# Single-residue edits to a minibinder against an Enterobacteriaceae fimbrial protein

Target, a fimbrial protein from Enterobacteriaceae: MKKKLLLLLCIGWTFSAFAHDGTVNISGMIQNQTCTVAQESIDQTVSLGDIDSRQLSNIGAVSSAVAFVIDLQNCSSVTKGVSFTFSGSVDGDNSDLLALSDEAGSASGLGIAIKDDDSTLIPLNKASKDYAIDPSQADNRLVFYAQYMATSTNVTAGTANGTATFSLTYQ

Starting binder, 64 residues: QLTFDNDEELAAYLARLELGGFFVFAMDKNSPKRKKKLKKKLKKQYEKEKKELEEMRERVKKRQ

In silico complex, binder last:
Amino acid sequence: MKKKLLLLLCIGWTFSAFAHDGTVNISGMIQNQTCTVAQESIDQTVSLGDIDSRQLSNIGAVSSAVAFVIDLQNCSSVTKGVSFTFSGSVDGDNSDLLALSDEAGSASGLGIAIKDDDSTLIPLNKASKDYAIDPSQADNRLVFYAQYMATSTNVTAGTANGTATFSLTYQ
Amino acid sequence: QLTFDNDEELAAYLARLELGGFFVFAMDKNSPKRKKKLKKKLKKQYEKEKKELEEMRERVKKRQ
Repeated sequence: MKKKLLLLLCIGWTFSAFAHDGTVNISGMIQNQTCTVAQESIDQTVSLGDIDSRQLSNIGAVSSAVAFVIDLQNCSSVTKGVSFTFSGSVDGDNSDLLALSDEAGSASGLGIAIKDDDSTLIPLNKASKDYAIDPSQADNRLVFYAQYMATSTNVTAGTANGTATFSLTYQ
Repeated sequence: QLTFDNDEELAAYLARLELGGFFVFAMDKNSPKRKKKLKKKLKKQYEKEKKELEEMRERVKKRQ
């Protein structure tokens, strides 16, 4: 059973390999590409508005998109690009969506879509497109969108919260 | 779900991976206390995941 949202899904794989004796350049293990995630971006709340069941009456219908930013600071001079993975529990009817937290009185028939700055859906637990990084800038502010998305024609009212972690994979 | 063909691919992936943080996506009507409670749970999970990633990196390093 997979325990977590983590990329640690490979914990169950035994590490077996034959390495070169000291002539191998392990450049893939020593990467100078790095940014600092701004403190205000480490721990964010994104307010998605309230559910309007008339707006969410067909499968795939969405609420208004809400922009949010991940600010990458002081990227190393060799940093070229980064992709993002948002990790969480997937919706039972559409595995691309973040499931709502299982709370008393939770709404049903919808999940949370996370989209890149081209408004392309980023499937949960999968990498986004690469965002270009300009390492000469002190801040690289990368824009995303979130919105509710109906997974049923019968969306019921209730609390509609979701939680996700995110990770970066440098190009 | 990620799979790797050999240890070099896994090590290269781990070298390029960084845990960034976490999000609470919430209705506007949630109280500040409810939002704080959700964040506290998520922060604890994030710190656990960060520790597990560090341990995995160390195990890969030791097997070389």

The site was a groove between the target segments around Q44–L48 and G162–Y170. The binder laid a strand, roughly E18–A26, along it and formed backbone hydrogen bonds with both edges. From this strand, F23 and F25 reached into the target's hydrophobic interior. The following binder loop lay beside target G49, D50 and N161, and led into a second helix that passed target E103, T163 and D43.

All effects on binding reported here, like the structures, were computed rather than measured. Each variant carried one edit and was compared with the parent, the best design at that point.

## D7N

D7N was predicted to be neutral. In the binder's first helix, D7 had no stable contact with the target, whereas asparagine formed a hydrogen bond with target K3. This bond, outside the main groove, brought no evident advantage, and the parent was retained.

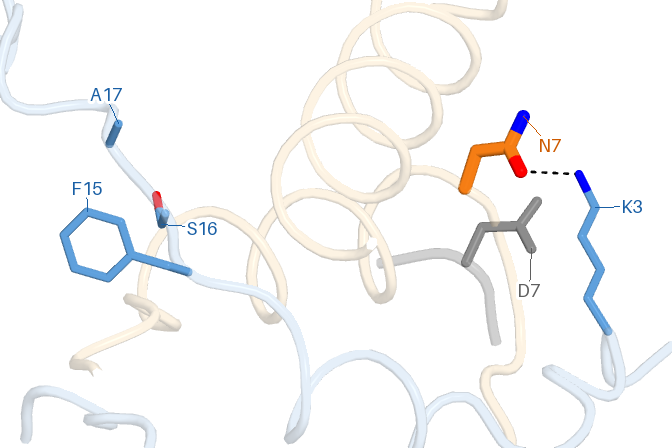
D7N, with the old side chain in gray, the new one in orange, and target K3, F15, S16 and A17 in blue. Each close-up shows one of several predicted models, with close polar atoms joined by dashes; the description keeps to bonds found in a majority of the models.

## K39Q

K39Q was predicted to be deleterious and was discarded. From the second helix, K39 had packed against target D43, formed a salt bridge with it and hydrogen-bonded to target T45. Glutamine can form hydrogen bonds but carries no charge, so loss of the ion pair was a plausible cause. The variant could not be placed reliably, which left its contacts unknown.

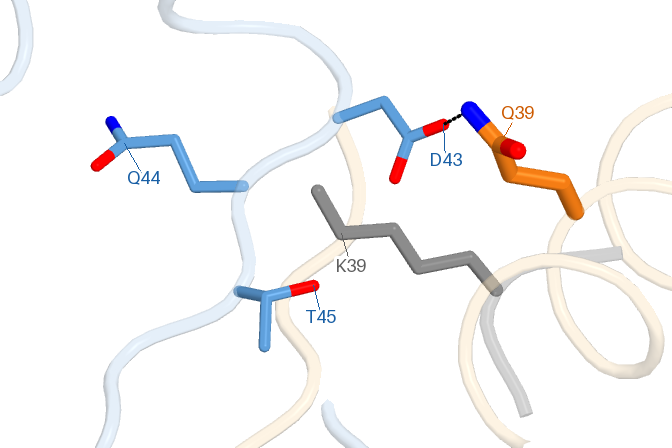
K39Q beside target D43, Q44 and T45.

## D28N

The prediction for D28N was neutral, and the parent stood. In the binder loop, D28 had rested against target G49 and hydrogen-bonded to its backbone. The similarly shaped asparagine kept only the packing, suggesting that neither that bond nor the negative charge contributed much on balance.

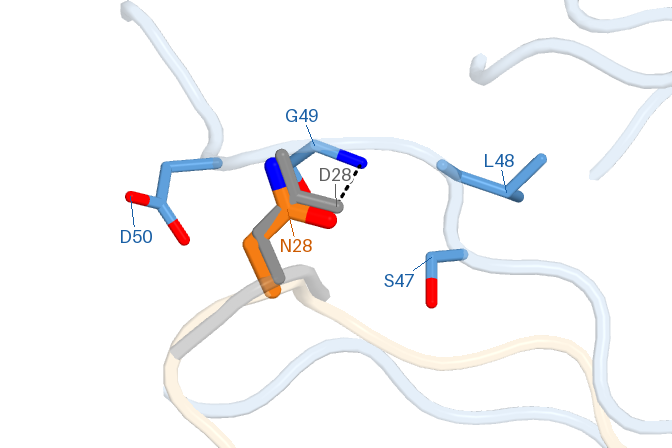
D28N alongside target S47, L48, G49 and D50.

## F4Y

F4Y had a neutral predicted effect and was not adopted. Near the binder's N terminus, F4 had only grazed target C10. With tyrosine, the pose shifted and the residue held no persistent contact, consistent with a peripheral position that tolerated an added hydroxyl.

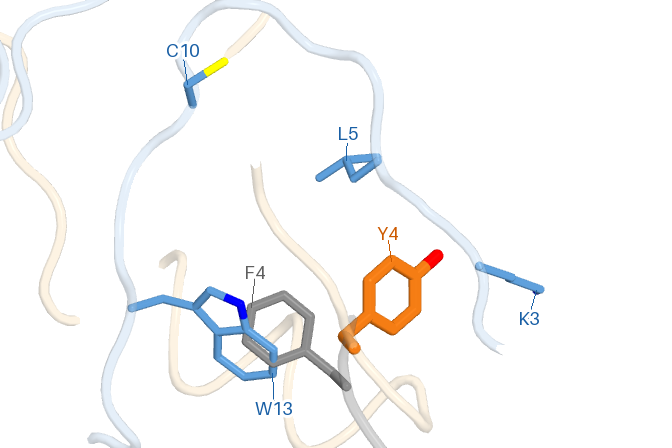
F4Y with target K3, L5, C10 and W13.

## R63S

R63S was also predicted to be neutral, leaving the parent in place. At the far end of the second helix, R63 had lain against target F15. The much shorter serine made no lasting contact, and the binder shifted, so this packing appeared dispensable.

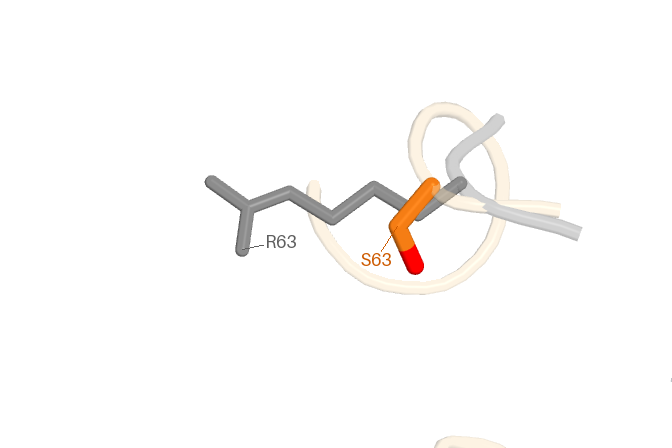
R63S, with the old binder overlaid on the new pose and no target residue near enough to draw.

## F23Y

F23Y was predicted to be strongly deleterious and was rejected. On the binder strand, F23 had packed among target Q44, V46, F68, I70, F86 and F166, while its backbone paired with target A164. The variant yielded no dependable model of the complex. Tyrosine adds only a hydroxyl, but this largely nonpolar pocket probably lacked the room or the hydrogen-bonding partner needed to bury it.

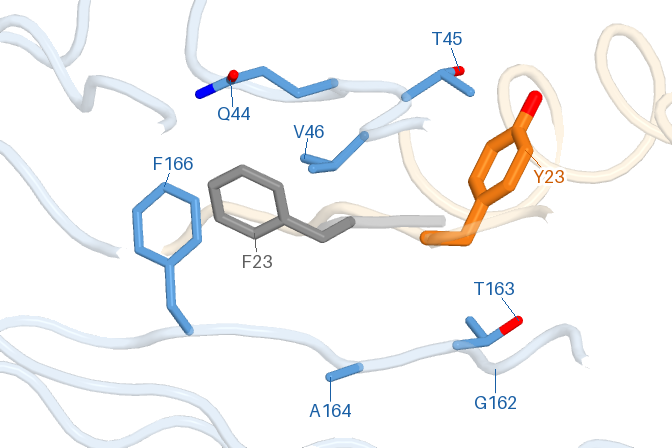
F23Y among target residues including Q44, V46, A164 and F166.

## D7E

For D7E, the predicted effect was neutral, and aspartate was kept. The longer glutamate reached from the first helix to target F18, where D7 had had no regular partner. Elsewhere, binder K39 lost its hydrogen bond to target T45. The changes may have offset each other, or both may have been minor.

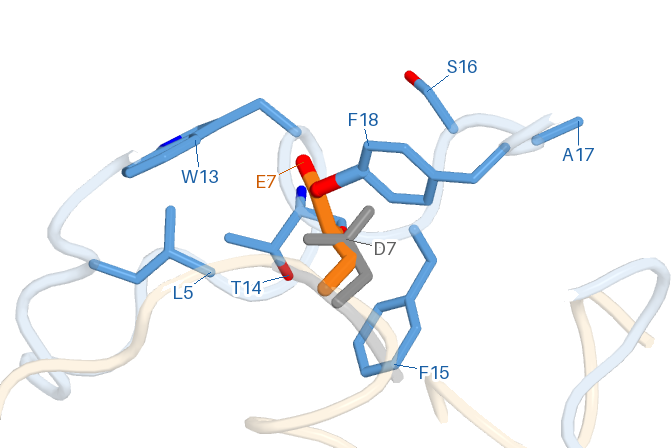
D7E near target L5 and the stretch from W13 to F18.

## G20Y

A strongly deleterious effect was predicted for G20Y, which was dropped. G20 lay within the binder strand and paired through its backbone with target F166. No reliable placement emerged for the variant. Because glycine has no side chain, it can fit tight positions, and an aromatic ring may have kept the strand from seating.

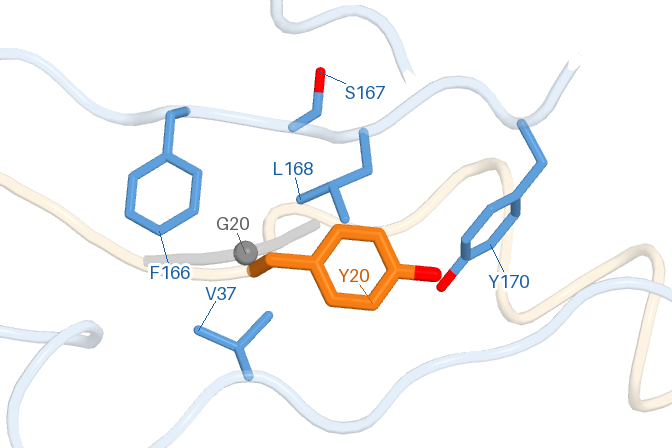
G20Y with target V37, F166, S167, L168 and Y170.

## E52K

The charge reversal E52K was predicted to be neutral. Neither residue engaged the target consistently from this position in the second helix. The pose moved and brought binder Y46 against target T165, but without a net gain, so the parent was unchanged.

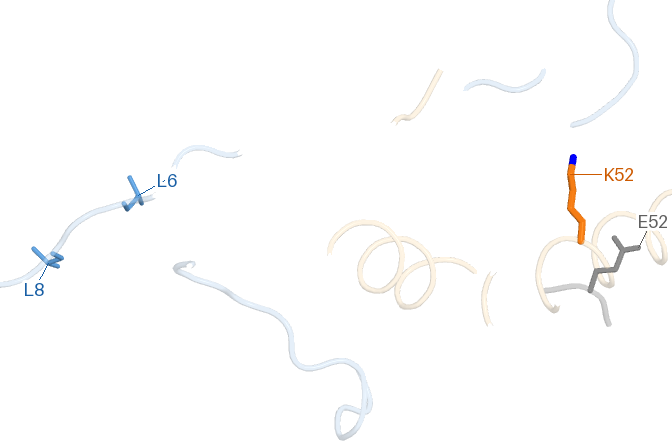
E52K with target L6 and L8.

## N30T

N30T was predicted to be strongly beneficial, and this variant became the parent. In the loop after the binder strand, N30 had hydrogen-bonded to target N161. Threonine kept a hydrogen bond to N161 and also packed against it. The pose shifted, bringing binder K35 onto target T45 and binder D28 close to the like-charged target D50.

Threonine carries a hydroxyl and a methyl on a short, branched side chain, so it can supply polar and nonpolar contact together. It may have seated the loop more closely, enough to outweigh any repulsion between the aspartates.

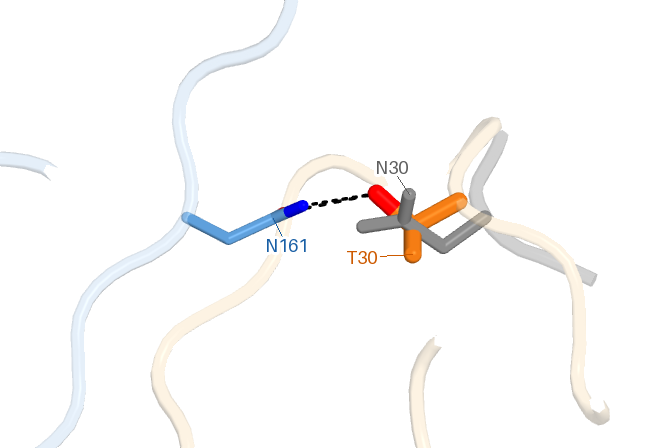
N30T beside target N161.

## L19I

Made on the N30T parent, L19I was predicted to be beneficial and was carried forward. Both leucine and isoleucine only brushed target F166 and S167 from the binder strand, so local contacts did not explain the gain. Elsewhere, a change in pose brought binder E49 against target T165 and binder M56 against target L7. Beta-branched residues such as isoleucine favor extended backbones, and a better-organized strand was one possible explanation.

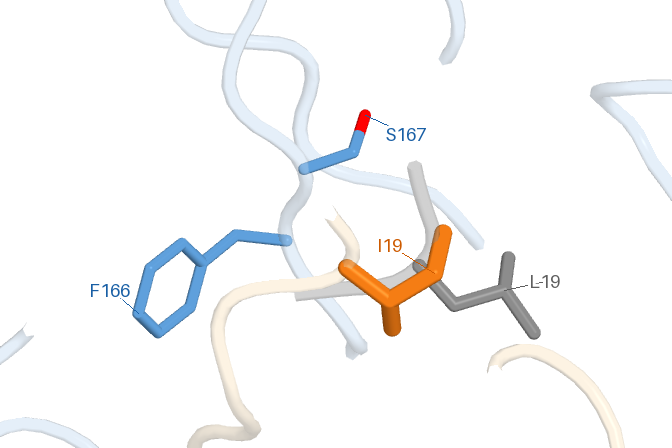
L19I next to target F166 and S167.

## T3E

T3E was neutral in the prediction and was not retained. Near the binder's N terminus, T3 had lacked a stable partner. Glutamate packed against target K4 and formed a salt bridge with it, while binder M56 lost its contact with target L7. A peripheral ion pair competes with hydration, which may explain why complementary charges gave no net benefit.

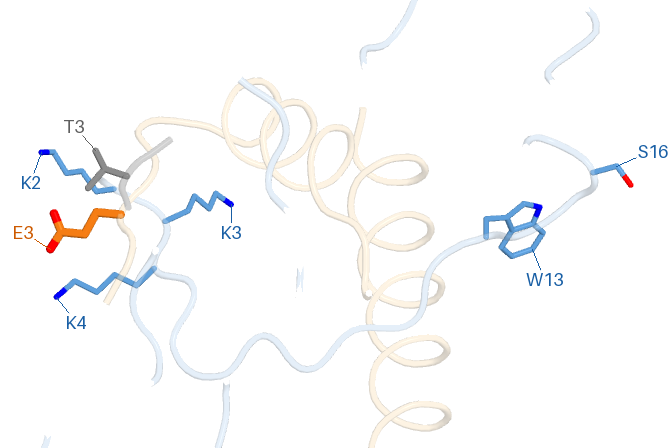
T3E with target K2, K3, K4, W13 and S16.

## L42A

A beneficial effect was predicted for L42A, which joined N30T and L19I in the parent. From the second helix, L42 had packed against target T163 and A164, whereas alanine reached only T163. Packing of binder F25 on target G162 and of binder M56 on target L7 was also lost. The contacts therefore did not account for the improvement. A smaller side chain may have relieved crowding where the helix crossed the target strand.

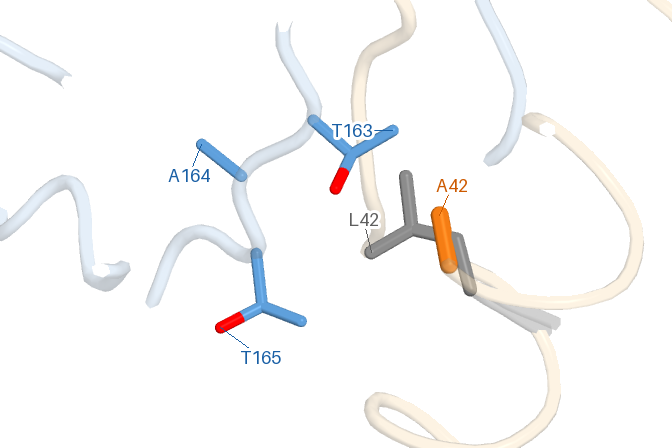
L42A beside target T163, A164 and T165.

## D28K

D28K was predicted to be neutral, so D28 stayed. In this parent, the loop aspartate packed against target G49 and hydrogen-bonded to its backbone, and its own backbone bonded to target D50 despite the nearby like charge. Lysine removed that charge conflict but made only glancing contact with target S47, L48 and D50. Relief of repulsion may have been balanced by the lost bonds.

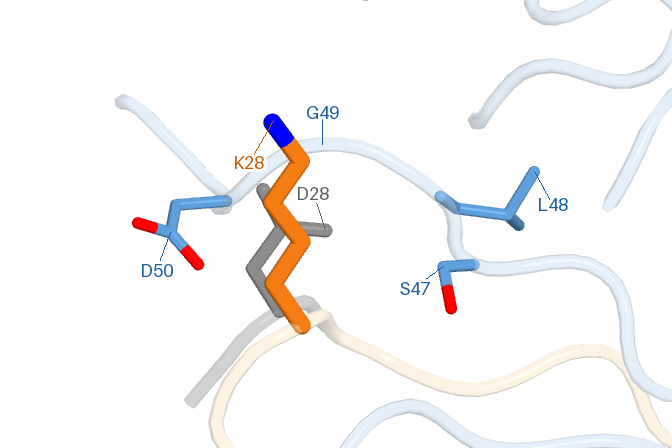
D28K alongside target S47, L48, G49 and D50.

## G20Y, retested

On the parent carrying L19I/N30T/L42A, G20Y was again predicted to be strongly deleterious and was rejected. This time the complex could be modelled. Tyrosine kept the backbone pairing with target F166, packed against target V37, F166 and L168, and hydrogen-bonded to the backbone of target C35.

Elsewhere, however, binder E18 and K39 lost their hydrogen bonds to target Y170 and T45, respectively, and binder Y46 came away from target I42. The ring appeared to fit only at the expense of the wider interface, a reminder that new local contacts need not improve a design.

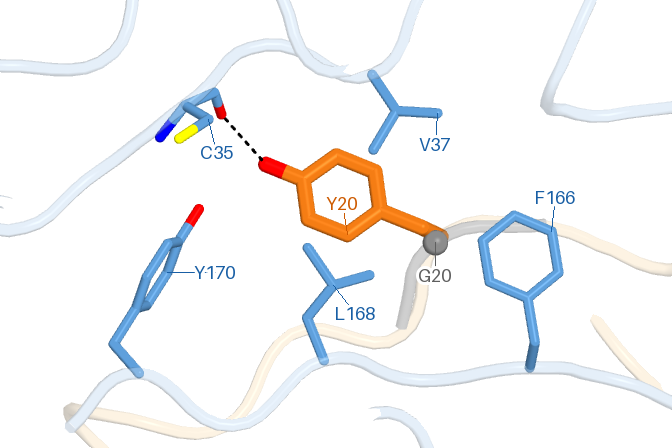
G20Y among target C35, V37, F166, L168 and Y170.

## L38H

The predicted effect of L38H was neutral, and the parent was kept. In the second helix, L38 had rested on target N161 and T163. Histidine preserved this packing and added both packing and a hydrogen bond with target E103, while binder M27 gained contact with target I51. The cost of partly burying a polar ring may have cancelled these gains.

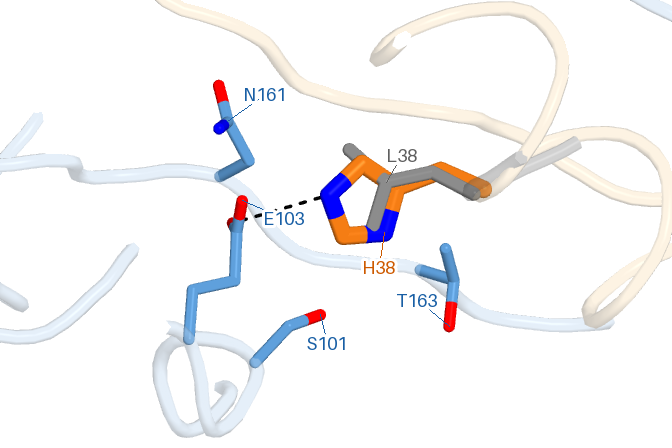
L38H with target S101, E103, N161 and T163.

## E18K

E18K was predicted to be neutral and was not adopted. At the start of the binder strand, both residues paired through the backbone with target L168. Lysine exchanged glutamate's hydrogen bond to target Y170 for one to the backbone of target C35. Tolerance of either charge suggested that the backbone mattered more than the side chain here.

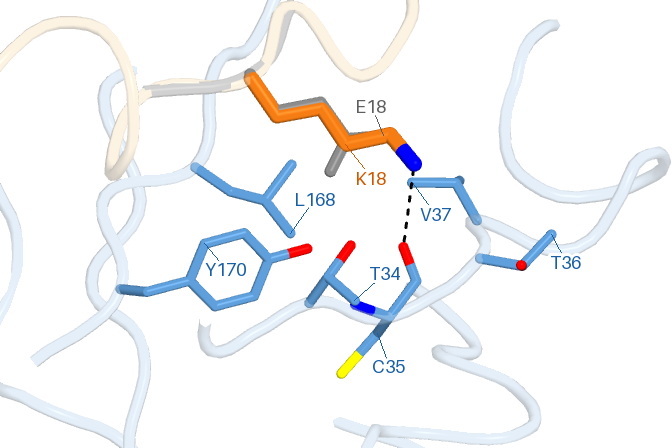
E18K near target residues including C35, V37, L168 and Y170.

## F23N

The prediction for F23N was strongly deleterious, and phenylalanine was retained. The variant could not be positioned with confidence. A small, polar asparagine would be expected to leave much of the pocket lined by target V46, F68, I70, F86 and F166 empty. Together with F23Y, this suggested that the strand position needed a nonpolar side chain of closely matched size.

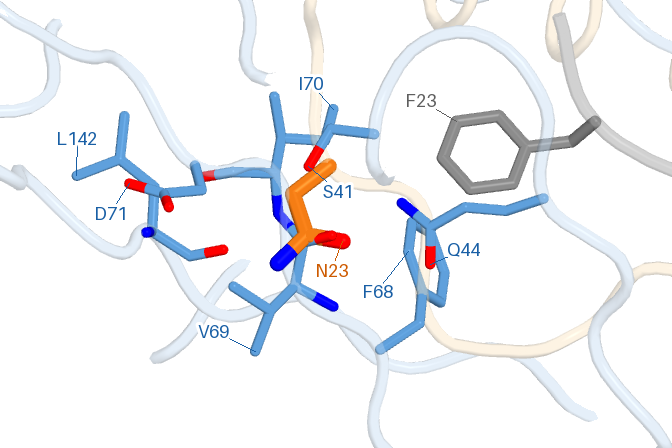
F23N, overlaid on the earlier design's pose, with target residues including Q44, F68, I70 and L142.

## Final design and requirements of the site

The best design was L19I/N30T/L42A. Its modelled interface was confident, and the combined edits were predicted to be strongly beneficial relative to the start.

Final binder: QLTFDNDEELAAYLARLEIGGFFVFAMDKTSPKRKKKLKKKAKKQYEKEKKELEEMRERVKKRQ

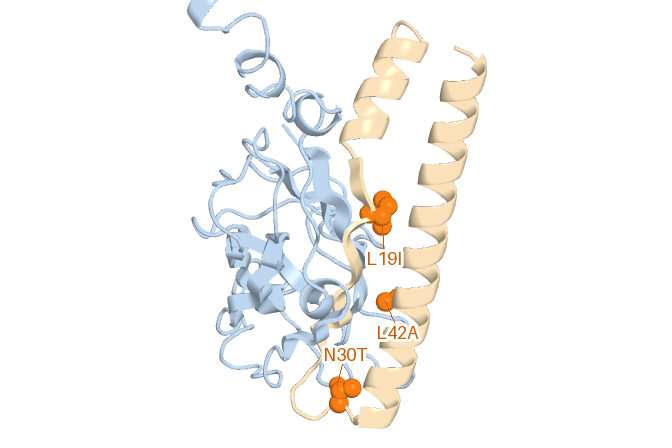
The final complex, with the target in pale blue, the binder in pale orange and the side chains changed by L19I/N30T/L42A as orange spheres.

The predictions favored a binder whose strand paired with both edges of the groove and filled the hydrophobic interior between them. Binder F23 was preferred over both polar replacements. F25 occupied a similar pocket, including target L48, L98, I112 and I114, although it was never varied. Along the same strand, glycine was favored at position 20 and beta-branched isoleucine at 19.

Around the strand, the predictions favored threonine at binder position 30 against target N161, a small side chain at 42 over target T163, and a positively charged lysine at 39 beside target D43. Binder positions 18, 28 and 38 tolerated the alternatives tried, and new contacts from positions 3 and 7 to the target's N-terminal segment offered no predicted advantage. The changes to avoid were polarity at binder position 23, aromatic bulk at 20 and loss of the charge at 39.